# A nanobody against the helix and strand surface of acylphosphatase

The nanobody covered a surface of bacterial acylphosphatase where a helix lies alongside β-strands. Charged side chains, mostly lysine and glutamate, were mixed there with hydrophobic ones.

Target sequence: MSKENLKHLTVKIYGRVQGINFRSSAREEAENLNIKGFVRNERDDSVLIEAEGTKENLEELLAWCKKGPLRAEVERVEIEEKDIVGYKNFEIQYS

Starting nanobody: EVQLVESGGGVVQPGGSLRLSCVASRIDISTLLMAWYRQTPGNQRDWLATIISEDFKVYADSVKGRFTVSRDNAKNTVYLQMNSLRPEDTALYYCRDDDHGYWGQGTLVTVSS

The predicted pose of the binder on its target:
């Protein structure tokens, strides 16, 4: 896909979402969808995902985020579209 | 106080269609993540669809191709167009503001012959 078809979403996921392999599961989903960016836990107990990919692949990632891994209880999702950064891979960040 | 009021539920035969409405008051939904969920007795609420923008909508696999979410900002209303309904679509349907966590009280859809 050309870079003209890429979008960047910031996704913040609230609920019972930390300590249950959310980050590693998100990395697997992102890699399967050729999505670049990163995932990390936030101090407010949310999970943050920065994701760059095609519209179609981002829609699939978001559908997954509404469920999360088996033990997740996703209660709220915030989404913002932002400018492309140009991530080269998808990483788990430990901040 | 913020209110979300669903309507449009009813009884319909398999293969039929319904359009659900969710009218919001005391909150402007035009820039919010608005979503539809459904619940059967004894089960958790299942996410169905989210509208991010007119060009960005996401659906659960169970309803892709059959359900369409949309928004009319002038009426502060979100819709769920439900086509090709099946008995397993029988549920209480909820509208939700996913940004703030507000729920409607639900509207009942029954699909039976």
């Amino acid at each position: 896909m050309s870079k003209e078809n890429l979008k960047h979403l910031t996704v913040k996921i609230y609920g019972r979402v930390q300590g249950i392999n959310f980050r590693s599961s998100a990395r697997e989903e992102a890699e399967n969808l050729n999505i670049k960016g990163f995932v990390r836990n936030e101090r407010d107990d949310s999970v943050l995902i920065e994701a760059e990919g095609t519209k179609e692949n981002l829609e699939e990632l978001l559908a997954w985020c509404k469920k999360g891994p088996l033990r997740a209880e996703v209660e709220r999702v915030e989404i913002e579209e932002k400018d492309i950064v140009g991530y080269k891979n998808f990483e788990i960040q430990y901040s | 106080e913020v209110q979300l009021v669903e309507s449009g539920g009813g009884v319909v035969q398999p293969g039929g269609s319904l359009r659900l409405s969710c009218v919001a008051s005391r909150i402007d939904i035009s820039t919010l993540l608005m979503a539809w969920y459904r619940q059967t007795p004894g089960n958790q609420r299942d996410w169905l669809a989210t509208i991010i923008s007119e060009d960005f909508k996401v659906y659960a696999d169970s309803v892709k191709g059959r359900f369409t979410v949309s928004r009319d900002n002038a009426k502060n209303t979100v819709y769920l167009q439900m086509n090709s309904l099946r008995p397993e679509d029988t549920a209480l349907y909820y509208c939700r503001d996913d940004d703030h966590g507000y729920w409607g009280q639900g509207t009942l859809v029954t699909v039976s012959s």

All structures and effects on binding described here came from computational prediction, not laboratory measurement. Residues are numbered sequentially along each chain, without an antibody numbering scheme.

At the start, the binder's CDR2 loop reached both helix and strands, its framework residues Y37 and W47 met the helix, and its CDR1 residue L33 rested on a strand. In CDR3, R96 hydrogen-bonded to the backbone of target E75, and D98 formed a salt bridge with target K66. Each mutant was compared with the parent sequence, meaning the best design up to that point.

## CDR2 and the helix

Once F56V and K57Y were made, the binder was predicted to grip far more loosely than the parent sequence. Binder F56 had lain against target L9, K55, E59 and L62, while binder K57 only grazed target E59. The mutant could not be placed reliably. Valine may have been too small to replace the aromatic ring, but the effects of the two edits could not be separated.

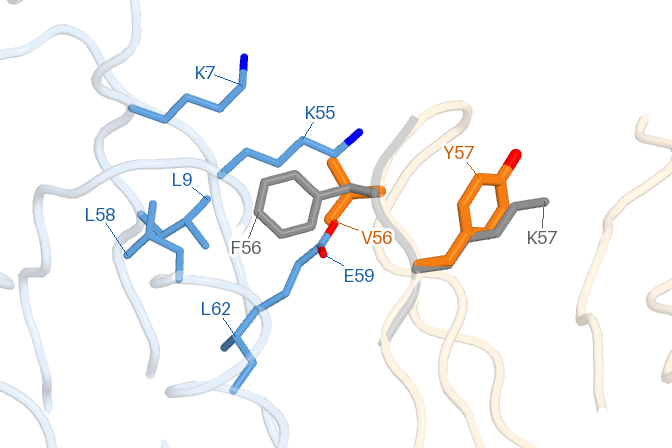
F56V and K57Y are overlaid on the parent's pose near target L9, K55, E59 and L62, with old side chains gray, new ones orange and target residues blue. In every panel, a dashed line is a polar contact in that particular model; a bond that most other predictions lack is treated as absent in the text.

With D55S and D99N in the mutant, the parent sequence was probably the better binder in the prediction. Binder D55 had made a backbone hydrogen bond to target K55, and binder D99 had skimmed target R76, V77 and E78. No dependable pose emerged, so neither edit could be blamed individually.

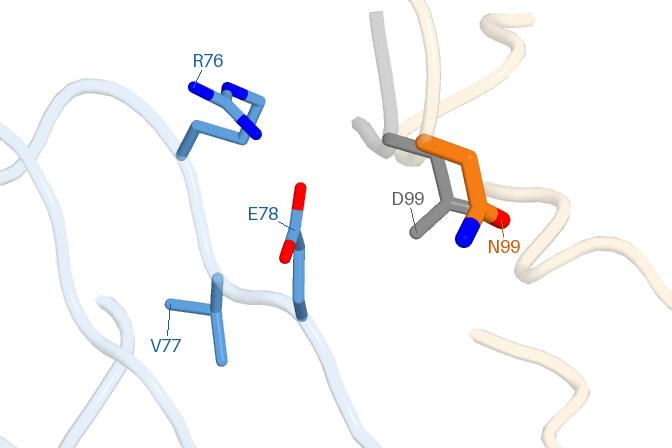
D99N is shown beside target R76, V77 and E78.

V58I left the modelled interaction essentially undisturbed and was not kept. Binder V58 had rested on target E59 and L62. The larger isoleucine also reached target A63, and binder F56 picked up target K7, but the extra contact brought no clear advantage.

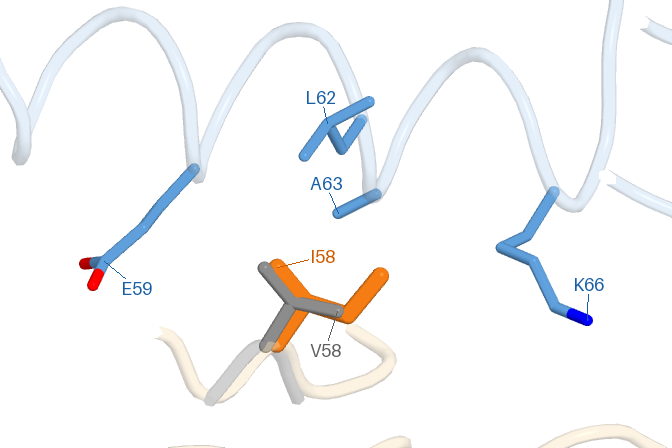
V58I is shown with target E59, L62, A63 and K66.

## The CDR loops around the strand

The bottom line on L33I and I52H was improved predicted binding, and this mutant became the parent sequence. Binder L33 had touched target E78 and I79, whereas I33 kept only E78. Binder H52 retained the old contact with target I79, added target V77 and hydrogen-bonded to its backbone. Elsewhere, binder F56 gained target K7 and I79, and binder D61 came near the similarly charged target E60. Histidine offers both a flat ring and polar nitrogens, which may suit an exposed strand, although the gain belonged to the pair of edits.

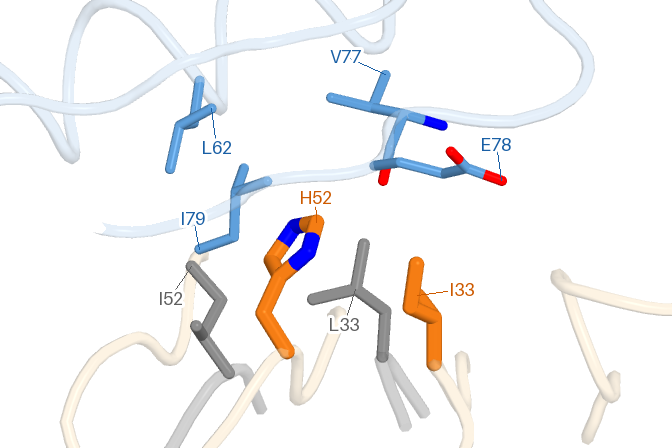
L33I and I52H are shown with target L62, V77, E78 and I79.

After D28T, the binder was predicted to bind far more loosely, and the edit was dropped. Binder D28, in CDR1, had no lasting contact with the target, and the mutant had no trustworthy pose. The contacts did not explain this result.

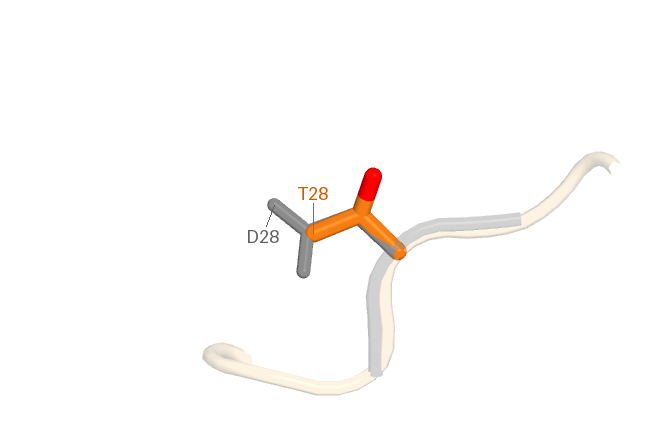
D28T is overlaid on the parent's pose, with no target residue near enough to draw.

I'd call D99N a predicted winner for binding, and it was carried forward. Binder D99 had sat close to target E78, bringing negative charges together. Asparagine is similar in size but neutral, and it only brushed target R76 and E78. The benefit therefore plausibly came from relieving repulsion. Its earlier pairing with D55S, on a different parent sequence, had shown no such benefit.

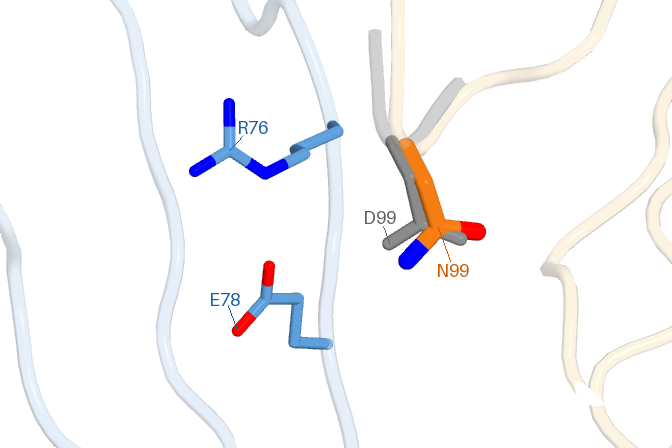
D99N is shown beside target R76 and E78.

Once K57E and N99H were made, the expected grip was far looser than that of the parent sequence. Binder K57 had lightly touched target E59, binder N99 had been just as marginal at target R76 and E78, and the mutant could not be positioned with confidence. The new glutamate might have been repelled by target E59, or the histidine might have fitted poorly, but neither was tested alone.

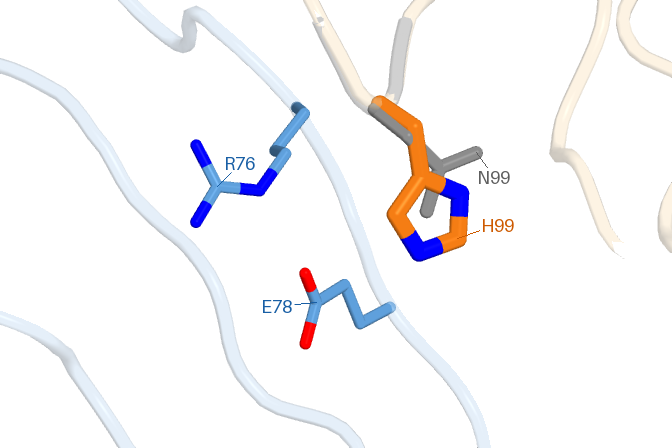
N99H is overlaid on the parent's pose beside target R76 and E78.

When I33P went ahead, the parent sequence remained the better predicted binder. Binder I33 had leaned on target E78, while proline scarcely reached target V77. Binder F56 gained target L58, but binder W47 left target K67, and binder D55 and R96 lost their hydrogen bonds to target K55 and E75. Proline restricts the backbone, and in this sequence it may have changed how the other loops were seated.

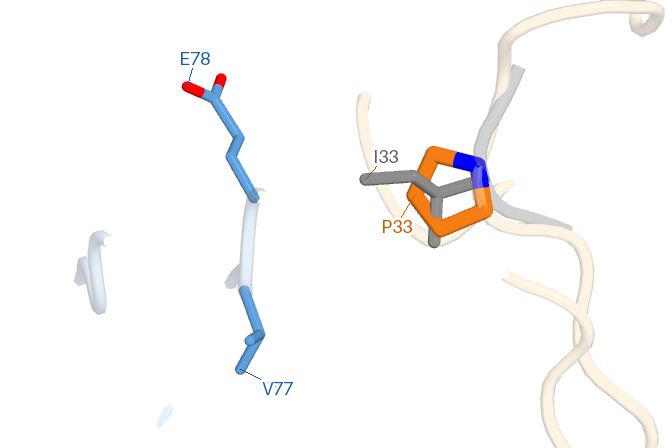
I33P is shown with target V77 and E78.

D28T, now made on the parent sequence containing N99, left the computed interaction about the same and was not adopted. Neither aspartate nor threonine steadily touched the target. The contacts gave no reason why the same edit had fared so differently before.

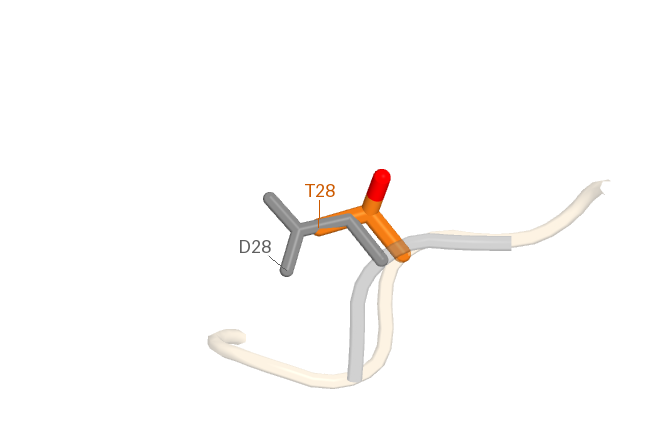
D28T is shown with no target residue close enough to include.

The verdict on R96K was poorer predicted binding. Binder R96 had hydrogen-bonded to the backbone of target E75 despite lying near the positive target K66. Lysine made only glancing contact with E75, while binder Y37 lost its hydrogen bond to target K66 and binder W47 lost target K67. Since the charge was conserved, arginine's longer reach and hydrogen-bonding geometry probably mattered.

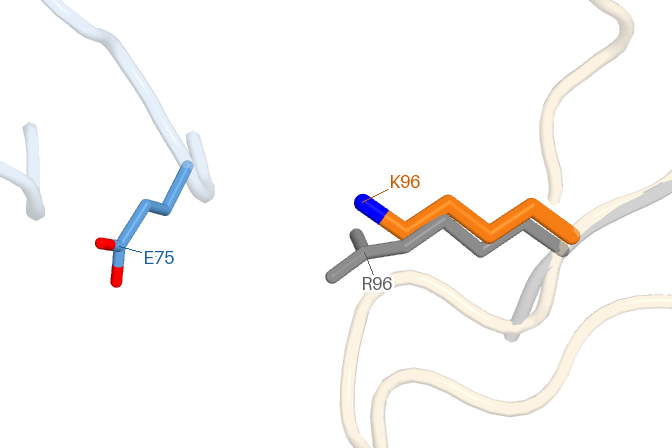
R96K is shown beside target E75.

## Binder position 52 and the polar contacts

After I33P and H52I together, the binder was expected to bind much as before, and the parent sequence stayed. Binder I33 had contacted target E78, and binder H52 target V77 and I79. In a shifted pose, both new residues settled on target I79.

Binder Y59 gained a backbone hydrogen bond to target E59, and binder F56 traded target E59 for L58. Binder W47 lost target K67, binder D55 moved away from the acidic target E81, and binder R96 approached the basic target R76. Gains and losses may have balanced in this new arrangement.

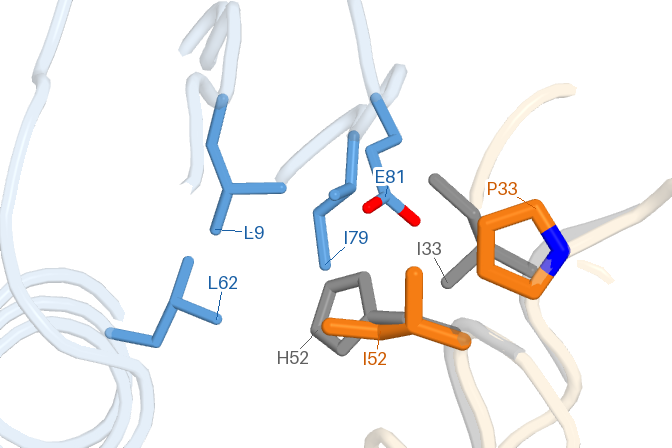
I33P and H52I are shown near target L9, L62, I79 and E81, with the parent overlaid on the new pose.

I'd call H52N a loser for predicted binding, by a wide margin. Binder H52 had lain against target V77 and I79, although its earlier hydrogen bond was not evident in this parent sequence. With asparagine, no reliable pose was found. This suggested that polarity alone could not substitute for the ring's shape.

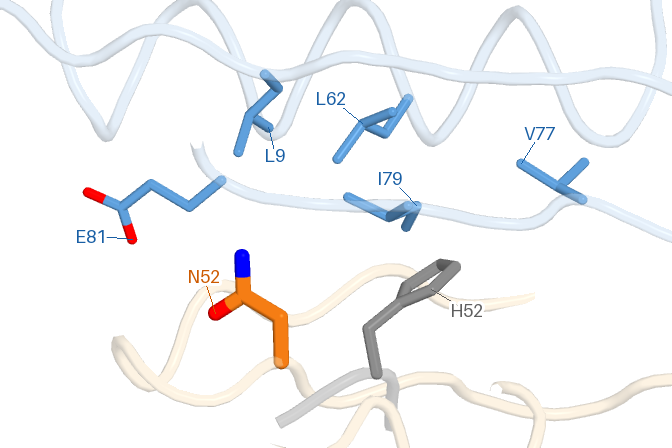
H52N is shown with target L9, L62, V77, I79 and E81.

Once H52I was made alone, the modelled grip was far looser than that of the parent sequence. The pose moved, and binder residue 52 exchanged target V77 and I79 for L9. Binder I33 and W47 lost target E78 and K67, respectively, while binder R96 neared target R76 and binder D55 left target E81. Isoleucine had been tolerated alongside binder P33, so its effect appeared to depend on the residue at position 33.

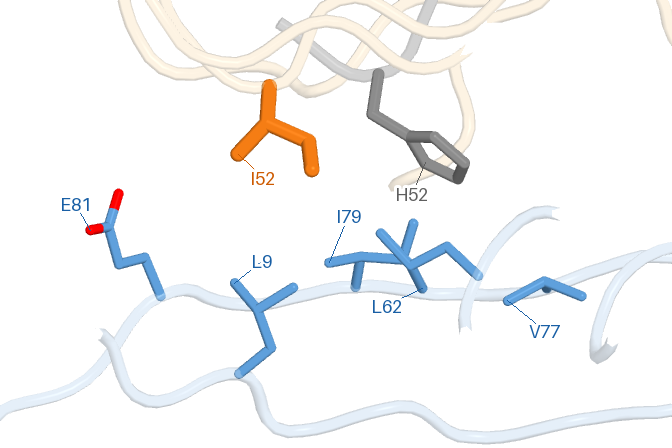
H52I is shown with target L9, L62, V77, I79 and E81.

When D55Q and R96H went ahead, the parent sequence was still computed to be the better binder. Binder Q55 preserved the backbone hydrogen bond to target K55 and removed a negative charge near target E81. Binder H96, however, lost arginine's bond to target E75 and found no stable partner. That loss seemed the likelier cause, in keeping with R96K, although this mutant did not isolate it.

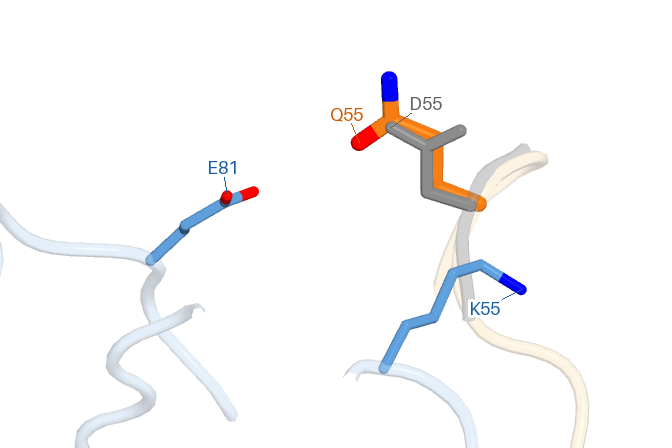
D55Q is shown beside target K55 and E81.

Due to T31N and H52I, the predicted interaction was severely undermined. Binder residue 31 made no consistent target contact before or after. Binder I52 again moved to target L9, with the same surrounding losses and charge rearrangements as for H52I alone. New contacts from binder I33 to target I79 and from binder F56 to target L58 evidently did not compensate.

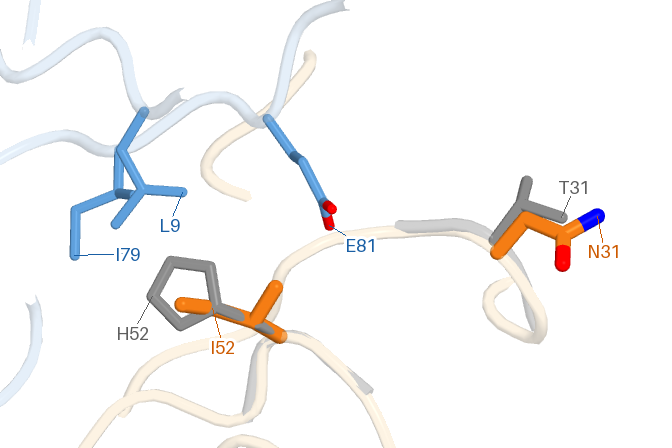
T31N and H52I are shown with target L9, I79 and E81, with the parent overlaid on the new pose.

The bottom line on H52L was much poorer predicted binding. Leucine also left target V77 and I79 for L9 as the binder shifted, and the other contacts changed as in the preceding mutant. With binder I33 present, histidine seemed to hold a position against the strand that neither aliphatic residue could maintain.

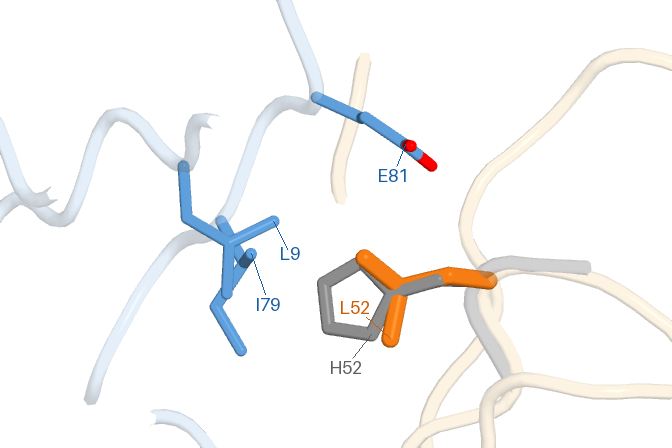
H52L is shown near target L9, I79 and E81, with the parent overlaid on the new pose.

## The packing side chains of CDR2 and CDR1

After F56W, the binder was predicted to bind more tightly, and this mutant became the parent sequence. Binder W56 kept phenylalanine's contacts with target K7, L9, K55, E59 and I79, added target L58 and hydrogen-bonded to target E81. Binder D55 also no longer sat close to that glutamate. Tryptophan probably suited this site because its larger ring covered more hydrophobic surface while its NH could serve the nearby carboxylate.

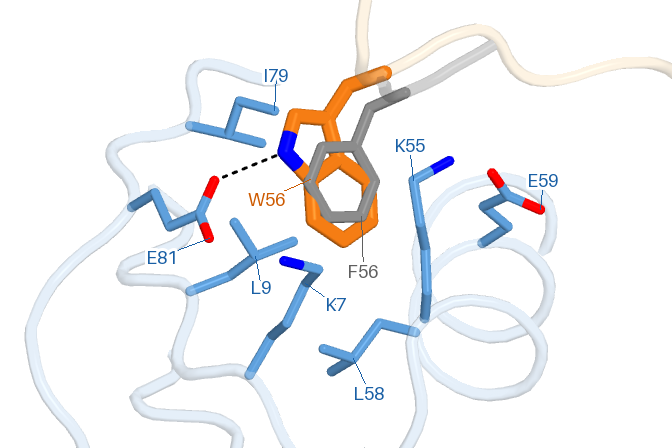
F56W is shown among target K7, L9, K55, L58, E59, I79 and E81.

I'd call I33Y a heavy loser for predicted binding, and it was not kept. Binder I33 had rested against target E78, but the tyrosine mutant had no convincing placement. Its bulky ring may not have fitted beside the strand.

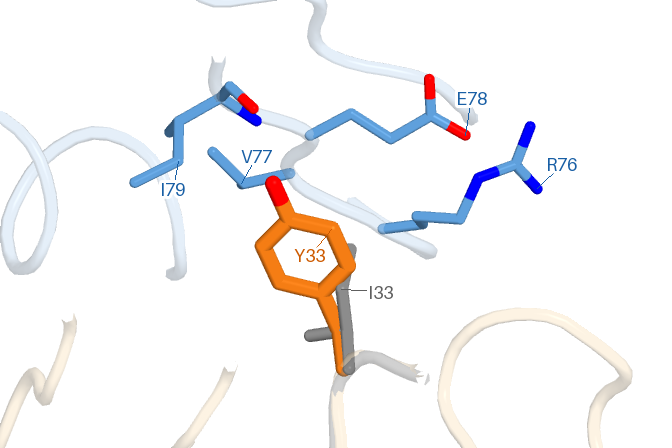
I33Y is overlaid on the parent's pose beside target R76, V77, E78 and I79.

## The whole interface

The best design carried L33I, I52H, F56W and D99N. Its interface was modelled with confidence, and it was predicted to bind far better than the starting nanobody.

Final sequence: EVQLVESGGGVVQPGGSLRLSCVASRIDISTLIMAWYRQTPGNQRDWLATIHSEDWKVYADSVKGRFTVSRDNAKNTVYLQMNSLRPEDTALYYCRDDNHGYWGQGTLVTVSS

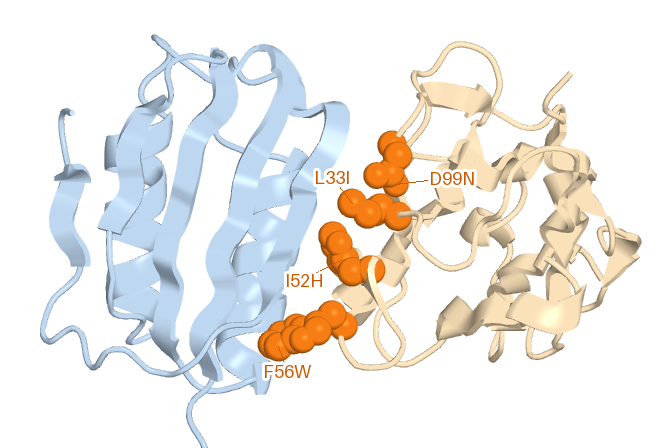
The final complex is shown with the target pale blue, the binder pale orange and the side chains changed from the start as orange spheres.

The predictions favored a large aromatic side chain at binder position 56, spanning helix and strands, with tryptophan the best of those tried. Along the strand, they favored binder H52 against target V77 and I79, paired with binder I33 against target E78. In CDR3, they preferred arginine at 96 to reach the backbone of target E75, and neutral asparagine at 99 near target E78.

The helix was held by residues retained from the start. Binder Y37, W47 and D98 converged on target K66, and binder K64 formed a salt bridge with target E60, though none of these was varied. At binder position 58, valine and isoleucine served about equally.

The predictions argued against tyrosine at binder position 33, a shorter side chain at 96, a negative charge at 99 and, less certainly, a small residue at 56. They also disfavored proline at 33 or replacement of H52 as single edits, so these two binder positions were best chosen together.